# Redesigning an antibody Fv against a Natronorubrum DUF7344 protein

The target is a DUF7344 domain-containing protein from the archaeon Natronorubrum, possibly just one domain of it. The binding site is mostly helical, with a few loop residues around its edges.

Target sequence: MSLQRDTLEPETVYSLLANRVRGYLLSYLSATNRTTVPEAARRIANWQREATATTFESDRTAVLVQLIHNHLPRLSQYDIVEYDRTTEEITPGSNFEAVAPYVSDLEISVDHQ

Starting Fv, heavy and light chains: VH: QVQLVQSGAEVKKPGASVKVSCKVSGYTITDLFMHWVRQAPGKGLEWMGGFDPEFGLRIYAQKFQGRVTMTEDTSTDTAYMELSSLRSEDTAVYYCATPYGGPFGYNALDPWGRGTLVTVSS VL: QSALTQPPSASGSPGQSVTISCTGTSSNFEGDDDLSWYQQHPGKAPKLMIYEVSLRPSGVPDRFSGSKSGNTASLTVSGLQAEDEADYYCSSQDDFTLALVFGTGTKVTVL

Co-folded model of the target and the binder:
Amino acid sequence: MSLQRDTLEPETVYSLLANRVRGYLLSYLSATNRTTVPEAARRIANWQREATATTFESDRTAVLVQLIHNHLPRLSQYDIVEYDRTTEEITPGSNFEAVAPYVSDLEISVDHQ
Amino acid sequence: QVQLVQSGAEVKKPGASVKVSCKVSGYTITDLFMHWVRQAPGKGLEWMGGFDPEFGLRIYAQKFQGRVTMTEDTSTDTAYMELSSLRSEDTAVYYCATPYGGPFGYNALDPWGRGTLVTVSS
Amino acid sequence: QSALTQPPSASGSPGQSVTISCTGTSSNFEGDDDLSWYQQHPGKAPKLMIYEVSLRPSGVPDRFSGSKSGNTASLTVSGLQAEDEADYYCSSQDDFTLALVFGTGTKVTVL
Repeated sequence: MSLQRDTLEPETVYSLLANRVRGYLLSYLSATNRTTVPEAARRIANWQREATATTFESDRTAVLVQLIHNHLPRLSQYDIVEYDRTTEEITPGSNFEAVAPYVSDLEISVDHQ
Repeated sequence: QVQLVQSGAEVKKPGASVKVSCKVSGYTITDLFMHWVRQAPGKGLEWMGGFDPEFGLRIYAQKFQGRVTMTEDTSTDTAYMELSSLRSEDTAVYYCATPYGGPFGYNALDPWGRGTLVTVSS
Repeated sequence: QSALTQPPSASGSPGQSVTISCTGTSSNFEGDDDLSWYQQHPGKAPKLMIYEVSLRPSGVPDRFSGSKSGNTASLTVSGLQAEDEADYYCSSQDDFTLALVFGTGTKVTVL
């Protein structure tokens, strides 16, 4: 039996950042150094609305579902973010600085403050 | 081991409602995002929506907005999907399904319930 | 977004290989590893065969393999056996609605 551990290869980083929701989240977290799931979902839903011609109010709920059940677990597995389910806080993980150069290359404009 | 046990087949008239149940065993329902998928006879799979009982989050496919309600009863570990204003084209097998484990699971479904046939006829 | 496009049928003889395509829009596939494949026998629930483009759940034999190039994903079934005769569906997430999207389905026949 072998124990698998997730390694942060450049190909893995590109794959993680190719998803626009993950890209925005990491760009936002790079600017703010922390956020919460409700705040991130609101920001992402607003960003997606501005990028498309049509969006319904259920978009924030869909983003919340994706963050909680897909993106945050995936990013946490690679130690890119830390996610506290009790406080709903999202902070940089121990591998965040390793991905920061790739995040800056995304040229995603985030509003902070 | 998660197992999903669905309620039995139902026959309904147009205009009625149906409520399909999906009992979860081997796990606590509050830890699972429950998906609902249907399949009309001879047709492909159609995602209807999902419900996260831990956070109370519901997302419904646009086609079913206004006609579908997804709920749960944590005391019995049972999820429910209710579809109202039934039409003949709602005749289908209705499945519940949960994400395959780990951080990759939201859109990969395993296990599935065995399905509940709902027939809408006059 | 519409359903993912699959050929309606494919066939092969025992021991041969069959490859099934799944085509979406470029935004659905080029930057997204959230693609799955399901096998469905008549009267049965779907069974997950591949997730994350190419990974196999426990219990799925390695003669089932997946890949993705551009906006097309592929499922290959090698060493074809009679029990592989089934319908196969791909699935991914719609970029705009965030809903799960299933492919149109492919009936595989073992000759």

Numbering runs sequentially along each chain, with no antibody scheme. Residues marked heavy or light belong to the binder. Nothing here has been made or tested, so all structures and binding effects are predictions.

At the start, heavy CDR-H2, heavy CDR-H3 and light CDR-L3 gather around the target's helical stretch from Thr61 to Asn70, with salt bridges to its Arg74 and Arg85. Each round is built on and compared with the best design so far, called the template.

## The Arg74 flank and the central helix

Round 1 changes heavy phenylalanine 104 to tyrosine, in CDR-H3, where the ring rests against the target's Arg74. Computed binding drops sharply, and the starting design remains the template. The variant has no reliable docked structure. Since the only addition is a hydroxyl, this spot may lack room or a hydrogen-bond partner for it.

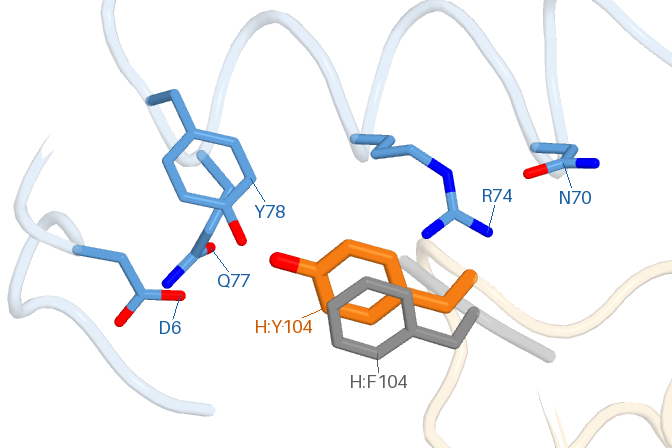
Heavy phenylalanine 104 to tyrosine near the target's Arg74, Gln77 and Tyr78, with the old side chain gray, the new one orange and target residues blue. These views use one predicted model apiece and draw its polar contacts as dashes; the text goes by what most predictions agree on, which may be fewer bonds.

Round 2 combines heavy aspartate 52 to methionine, heavy arginine 58 to serine and light leucine 98 to proline. In CDR-H2, heavy Asp52 hydrogen-bonds to the target's His69 and heavy Arg58 grazes its Thr61. In CDR-L3, light Leu98 covers the target's Ala62, Val63 and Gln66.

The set ranks far lower and is dropped. Its placement on the target is uncertain. Methionine cannot match aspartate's hydrogen bonding, and proline shortens a hydrophobic contact while constraining the backbone, but no single replacement can be blamed.

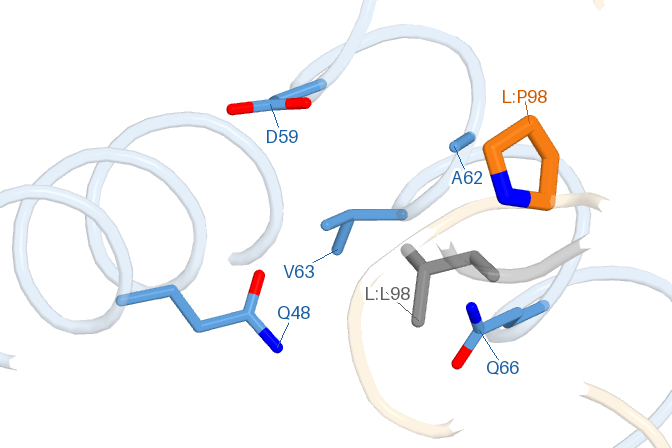
Light leucine 98 to proline, overlaid on the earlier pose, near the target's Ala62, Val63 and Gln66.

## CDR-L3 at the edge of the site

Round 3 takes light aspartate 95 to glutamate. The aspartate only brushes the target's Gln48. This replacement is predicted to boost binding and joins the template.

Light Glu95 lies along the target's Arg20 and forms a salt bridge with it, probably because the extra methylene brings the same charge within reach. Nearby, light Asp32 gains a hydrogen bond to the target's Asn19, and light Thr97 meets its Phe56.

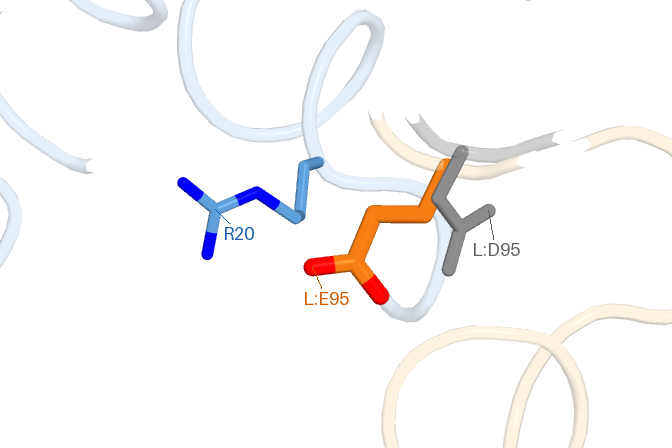
Light aspartate 95 to glutamate beside the target's Arg20.

## Arg85 and the heavy loops

Round 4 makes three heavy replacements: glutamate 54 to isoleucine, glycine 105 to serine and tyrosine 106 to asparagine. Heavy Glu54, in CDR-H2, pairs with the target's Arg85. In CDR-H3, heavy Gly105 has no stable contact, while heavy Tyr106 spans the target's Val65, Gln66 and His69.

Predicted affinity is much lower, so the template stays. No dependable complex emerges. Losing the charge, the flexible glycine or the aromatic ring could each contribute.

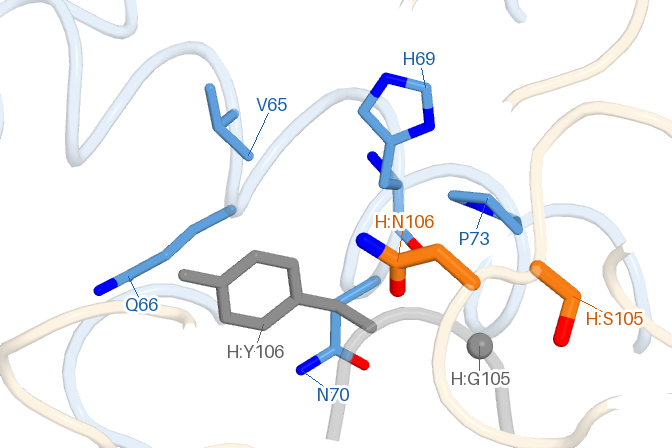
Heavy tyrosine 106 to asparagine and glycine 105 to serine near the target's Val65, Gln66 and His69.

Round 5 changes only heavy glutamate 54 to serine, at that same salt bridge to the target's Arg85. The variant comes out far behind in the prediction and is discarded. Again the docking is unresolved. Serine is polar but short and neutral, which suggests that this position needs a carboxylate with enough reach. The isoleucine in round 4 lacks one too.

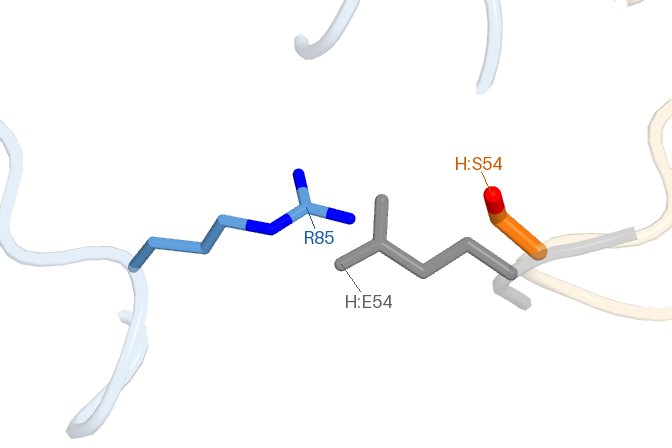
Heavy glutamate 54 to serine opposite the target's Arg85.

## Along CDR-H3

Round 6 turns heavy glycine 101 to leucine, at a position with no lasting target contact. Computed binding goes up, and this becomes the template.

The leucine makes no steady contact either, but the Fv shifts. Heavy Phe55 picks up the target's Leu64 and Val65, heavy Leu57 trades the target's Leu64 for Ala62, and heavy Asp52 lets go of its His69. The contacts do not clearly explain the gain, though leucine may help shape the loop.

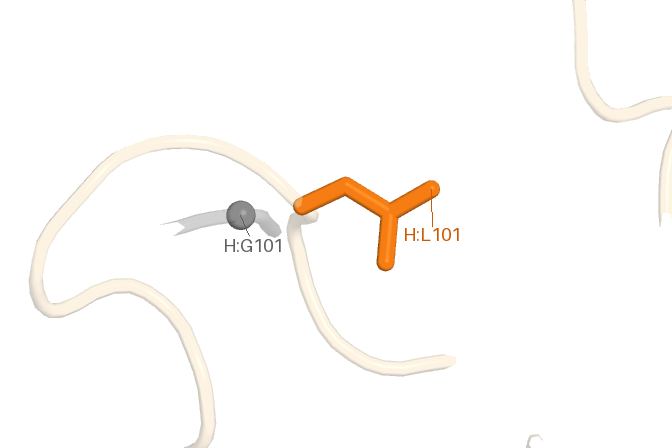
Heavy glycine 101 to leucine, with no target residue near enough to draw.

Round 7 is heavy asparagine 107 to tyrosine. The asparagine lightly touches the target's Gln66 and Asn70. The replacement is predicted to diminish binding greatly and is left out. The tyrosine finds no stable partner, the pose moves, and heavy Leu57 loses the target's Ala62. A small amide probably suits these polar neighbors better than a bulky ring does.

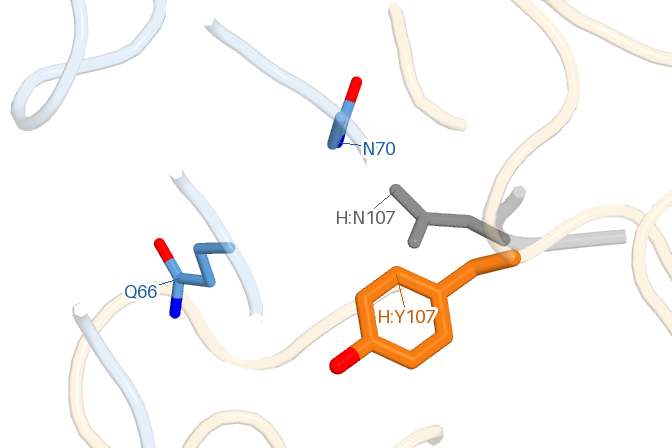
Heavy asparagine 107 to tyrosine near the target's Gln66 and Asn70.

In round 8 the replacement is heavy glycine 105 to tyrosine, where the glycine holds no steady contact. It ranks far lower, leaving the template unchanged.

The ring just skims the target's Arg74. The Fv shifts, restoring the bond between heavy Asp52 and the target's His69 while giving up the contacts gained in round 6. The loop may need glycine's backbone freedom or small size here.

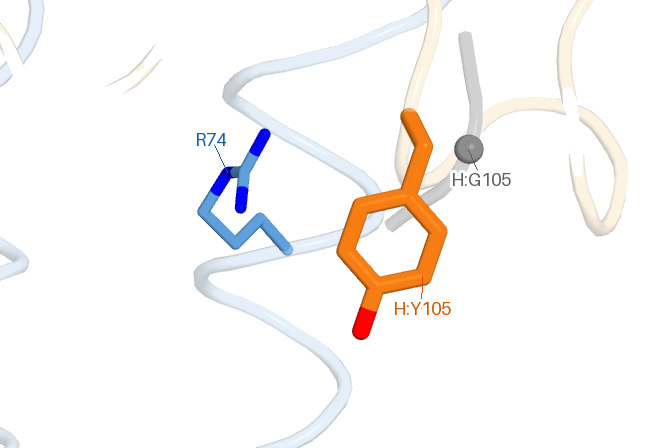
Heavy glycine 105 to tyrosine near the target's Arg74.

Round 9 changes heavy proline 103 to glutamine. In this template the proline has no persistent target contact. Computed binding goes down, and the proline stays. Glutamine finds no partner either, and the pose shifts much as in round 8, with heavy Ile59 also reaching the target's Val65. Proline's rigidity may help position the neighboring heavy Phe104.

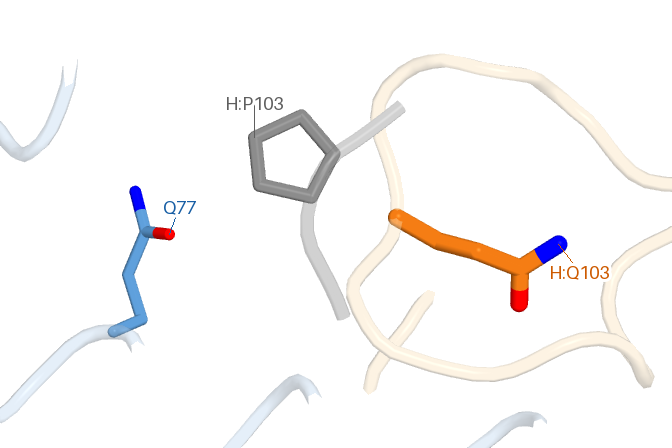
Heavy proline 103 to glutamine near the target's Gln77.

## CDR-L3 and the middle of the interface

Round 10 swaps light threonine 97 to leucine. The threonine now makes only a glancing contact with the target's Ala62. This variant comes out behind in the prediction and is not kept.

The leucine does settle against the target's Phe56, and heavy Phe33 and Asp52 engage its His69. However, the Fv moves and the round 6 contacts disappear. The larger side chain may gain its local contact at the expense of the overall fit.

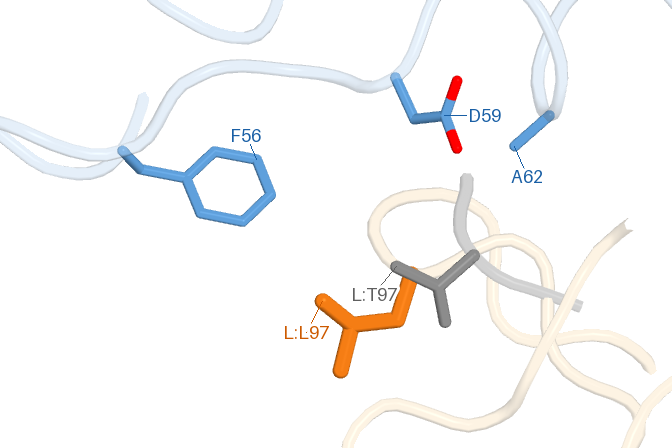
Light threonine 97 to leucine near the target's Phe56, Asp59 and Ala62.

Round 11 brings together heavy tyrosine 106 to phenylalanine, light alanine 99 to lysine and light leucine 100 to threonine. Heavy Tyr106 sits over the target's Val65, His69 and Asn70, while neither light residue has a steady contact. Predicted affinity is higher, and all three enter the template.

Heavy Phe106 keeps the same partners, so the hydroxyl appears dispensable. Light Lys99 and Thr100 form no lasting target contacts. Nothing in the contacts accounts for the gain, and the credit belongs to the set.

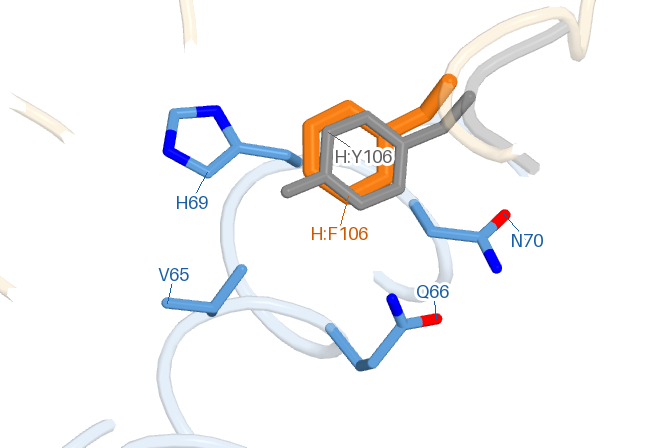
Heavy tyrosine 106 to phenylalanine beside the target's Val65, His69 and Asn70.

## The helix face and its surroundings

Round 12 combines heavy leucine 57 to tyrosine, heavy phenylalanine 104 to glycine and light aspartate 94 to asparagine. Heavy Leu57 covers the target's Thr61, Leu64 and Val65, and heavy Phe104 leans on its Arg74 and Gln77. Light Asp94 has no stable contact. The combination ranks lower and is set aside.

In a shifted pose, heavy Tyr57 meets the target's Thr61, Ala62 and Val65, the heavy Gly104 backbone hydrogen-bonds to its Arg74, and light Asn94 grazes its Gln66. Heavy Asp52 gains the target's Val65, and heavy Asn107 bonds to its Asn70. Meanwhile, heavy Phe106 loses the target's Val65, and light Asp32 loses its Asn19 and a salt bridge to its Arg22. These losses and the missing ring may outweigh the gains, though the replacements cannot be separated.

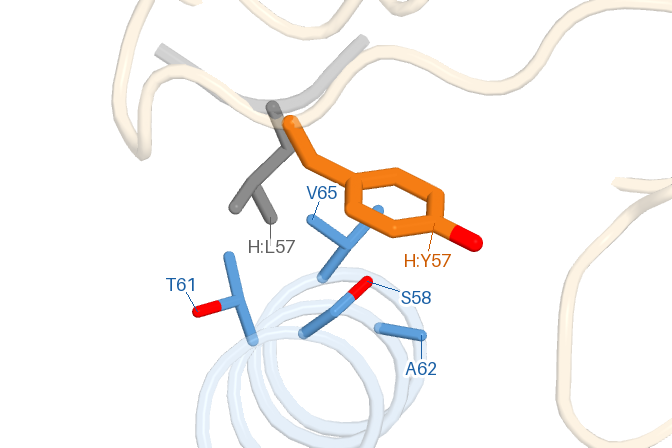
Heavy leucine 57 to tyrosine, with the old binder overlaid on the new pose, near the target's Thr61, Ala62 and Val65.

Round 13 takes light phenylalanine 96 to isoleucine, in CDR-L3, where the ring touches the target's Arg20 and Thr52. Computed binding is about the same, and the template keeps phenylalanine. Isoleucine holds the Thr52 contact but not Arg20, and light Asp32 loses its salt bridge to the target's Arg22. A hydrophobic side chain seems sufficient here, aromatic or not.

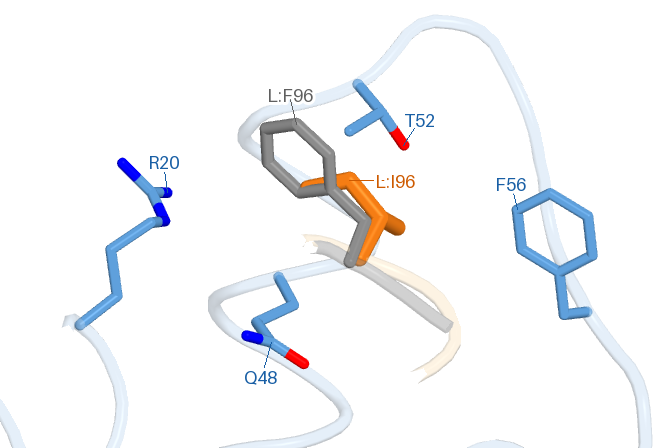
Light phenylalanine 96 to isoleucine near the target's Arg20, Thr52 and Phe56.

Round 14 tries heavy glycine 105 to tyrosine on the current template, where the glycine still has no steady partner. It is predicted to diminish binding, less severely than in round 8, and is not adopted. Again the ring only skims the target's Arg74. Seeing this in both backgrounds supports a preference for glycine.

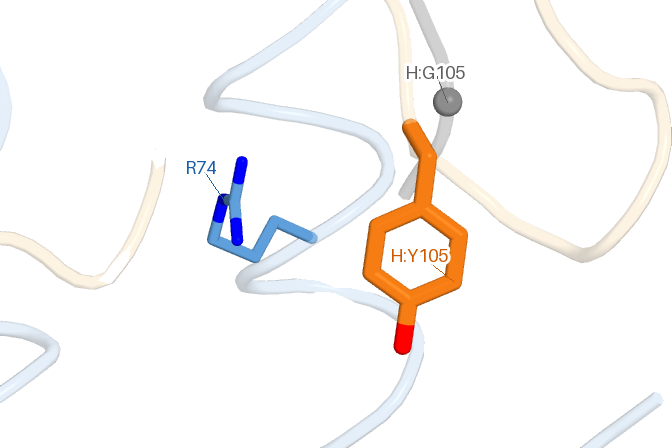
Heavy glycine 105 to tyrosine beside the target's Arg74.

## What this target wants from a binder

The best design is the round 11 template: VH: QVQLVQSGAEVKKPGASVKVSCKVSGYTITDLFMHWVRQAPGKGLEWMGGFDPEFGLRIYAQKFQGRVTMTEDTSTDTAYMELSSLRSEDTAVYYCATPYLGPFGFNALDPWGRGTLVTVSS VL: QSALTQPPSASGSPGQSVTISCTGTSSNFEGDDDLSWYQQHPGKAPKLMIYEVSLRPSGVPDRFSGSKSGNTASLTVSGLQAEDEADYYCSSQDEFTLKTVFGTGTKVTVL

It differs from the start at heavy Leu101 and Phe106 and light Glu95, Lys99 and Thr100. Its predicted affinity is much higher, and its interface is modelled with confidence. Heavy Asp52 again bonds to the target's His69 and the round 6 contacts are absent, so that rearrangement alone is a poor guide to ranking.

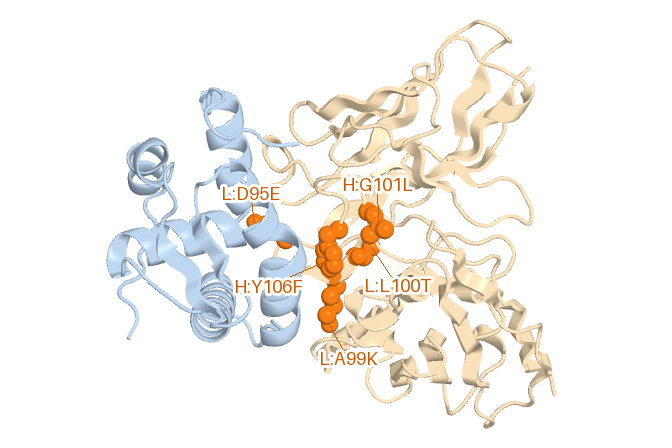
The final complex, with the target pale blue, the binder pale orange and side chains that differ from the start as orange spheres.

The predictions favor hydrophobic cover over the target's Thr61 to His69 helix, supplied by heavy Phe33, Phe55, Leu57, Ile59 and Phe106 and light Leu98. Small polar residues, heavy Asp52 and Asn107, serve its His69 and Gln66. Heavy Phe104 suits the target's Arg74 and Gln77, while light position 96 accepts phenylalanine or isoleucine.

Around that core, they favor acids facing the target's arginines: heavy Glu54 for Arg85, light Glu95 for Arg20, light Glu52 for Arg74 and light Asp32 for Arg22. The first two have direct support from single replacements.

Within CDR-H3, they favor heavy Leu101, Pro103 and Gly105, even without steady target contacts. The changes they argue against are removing the charge at heavy 54, putting tyrosine at heavy 104, 105 or 107, and enlarging light Thr97 to leucine.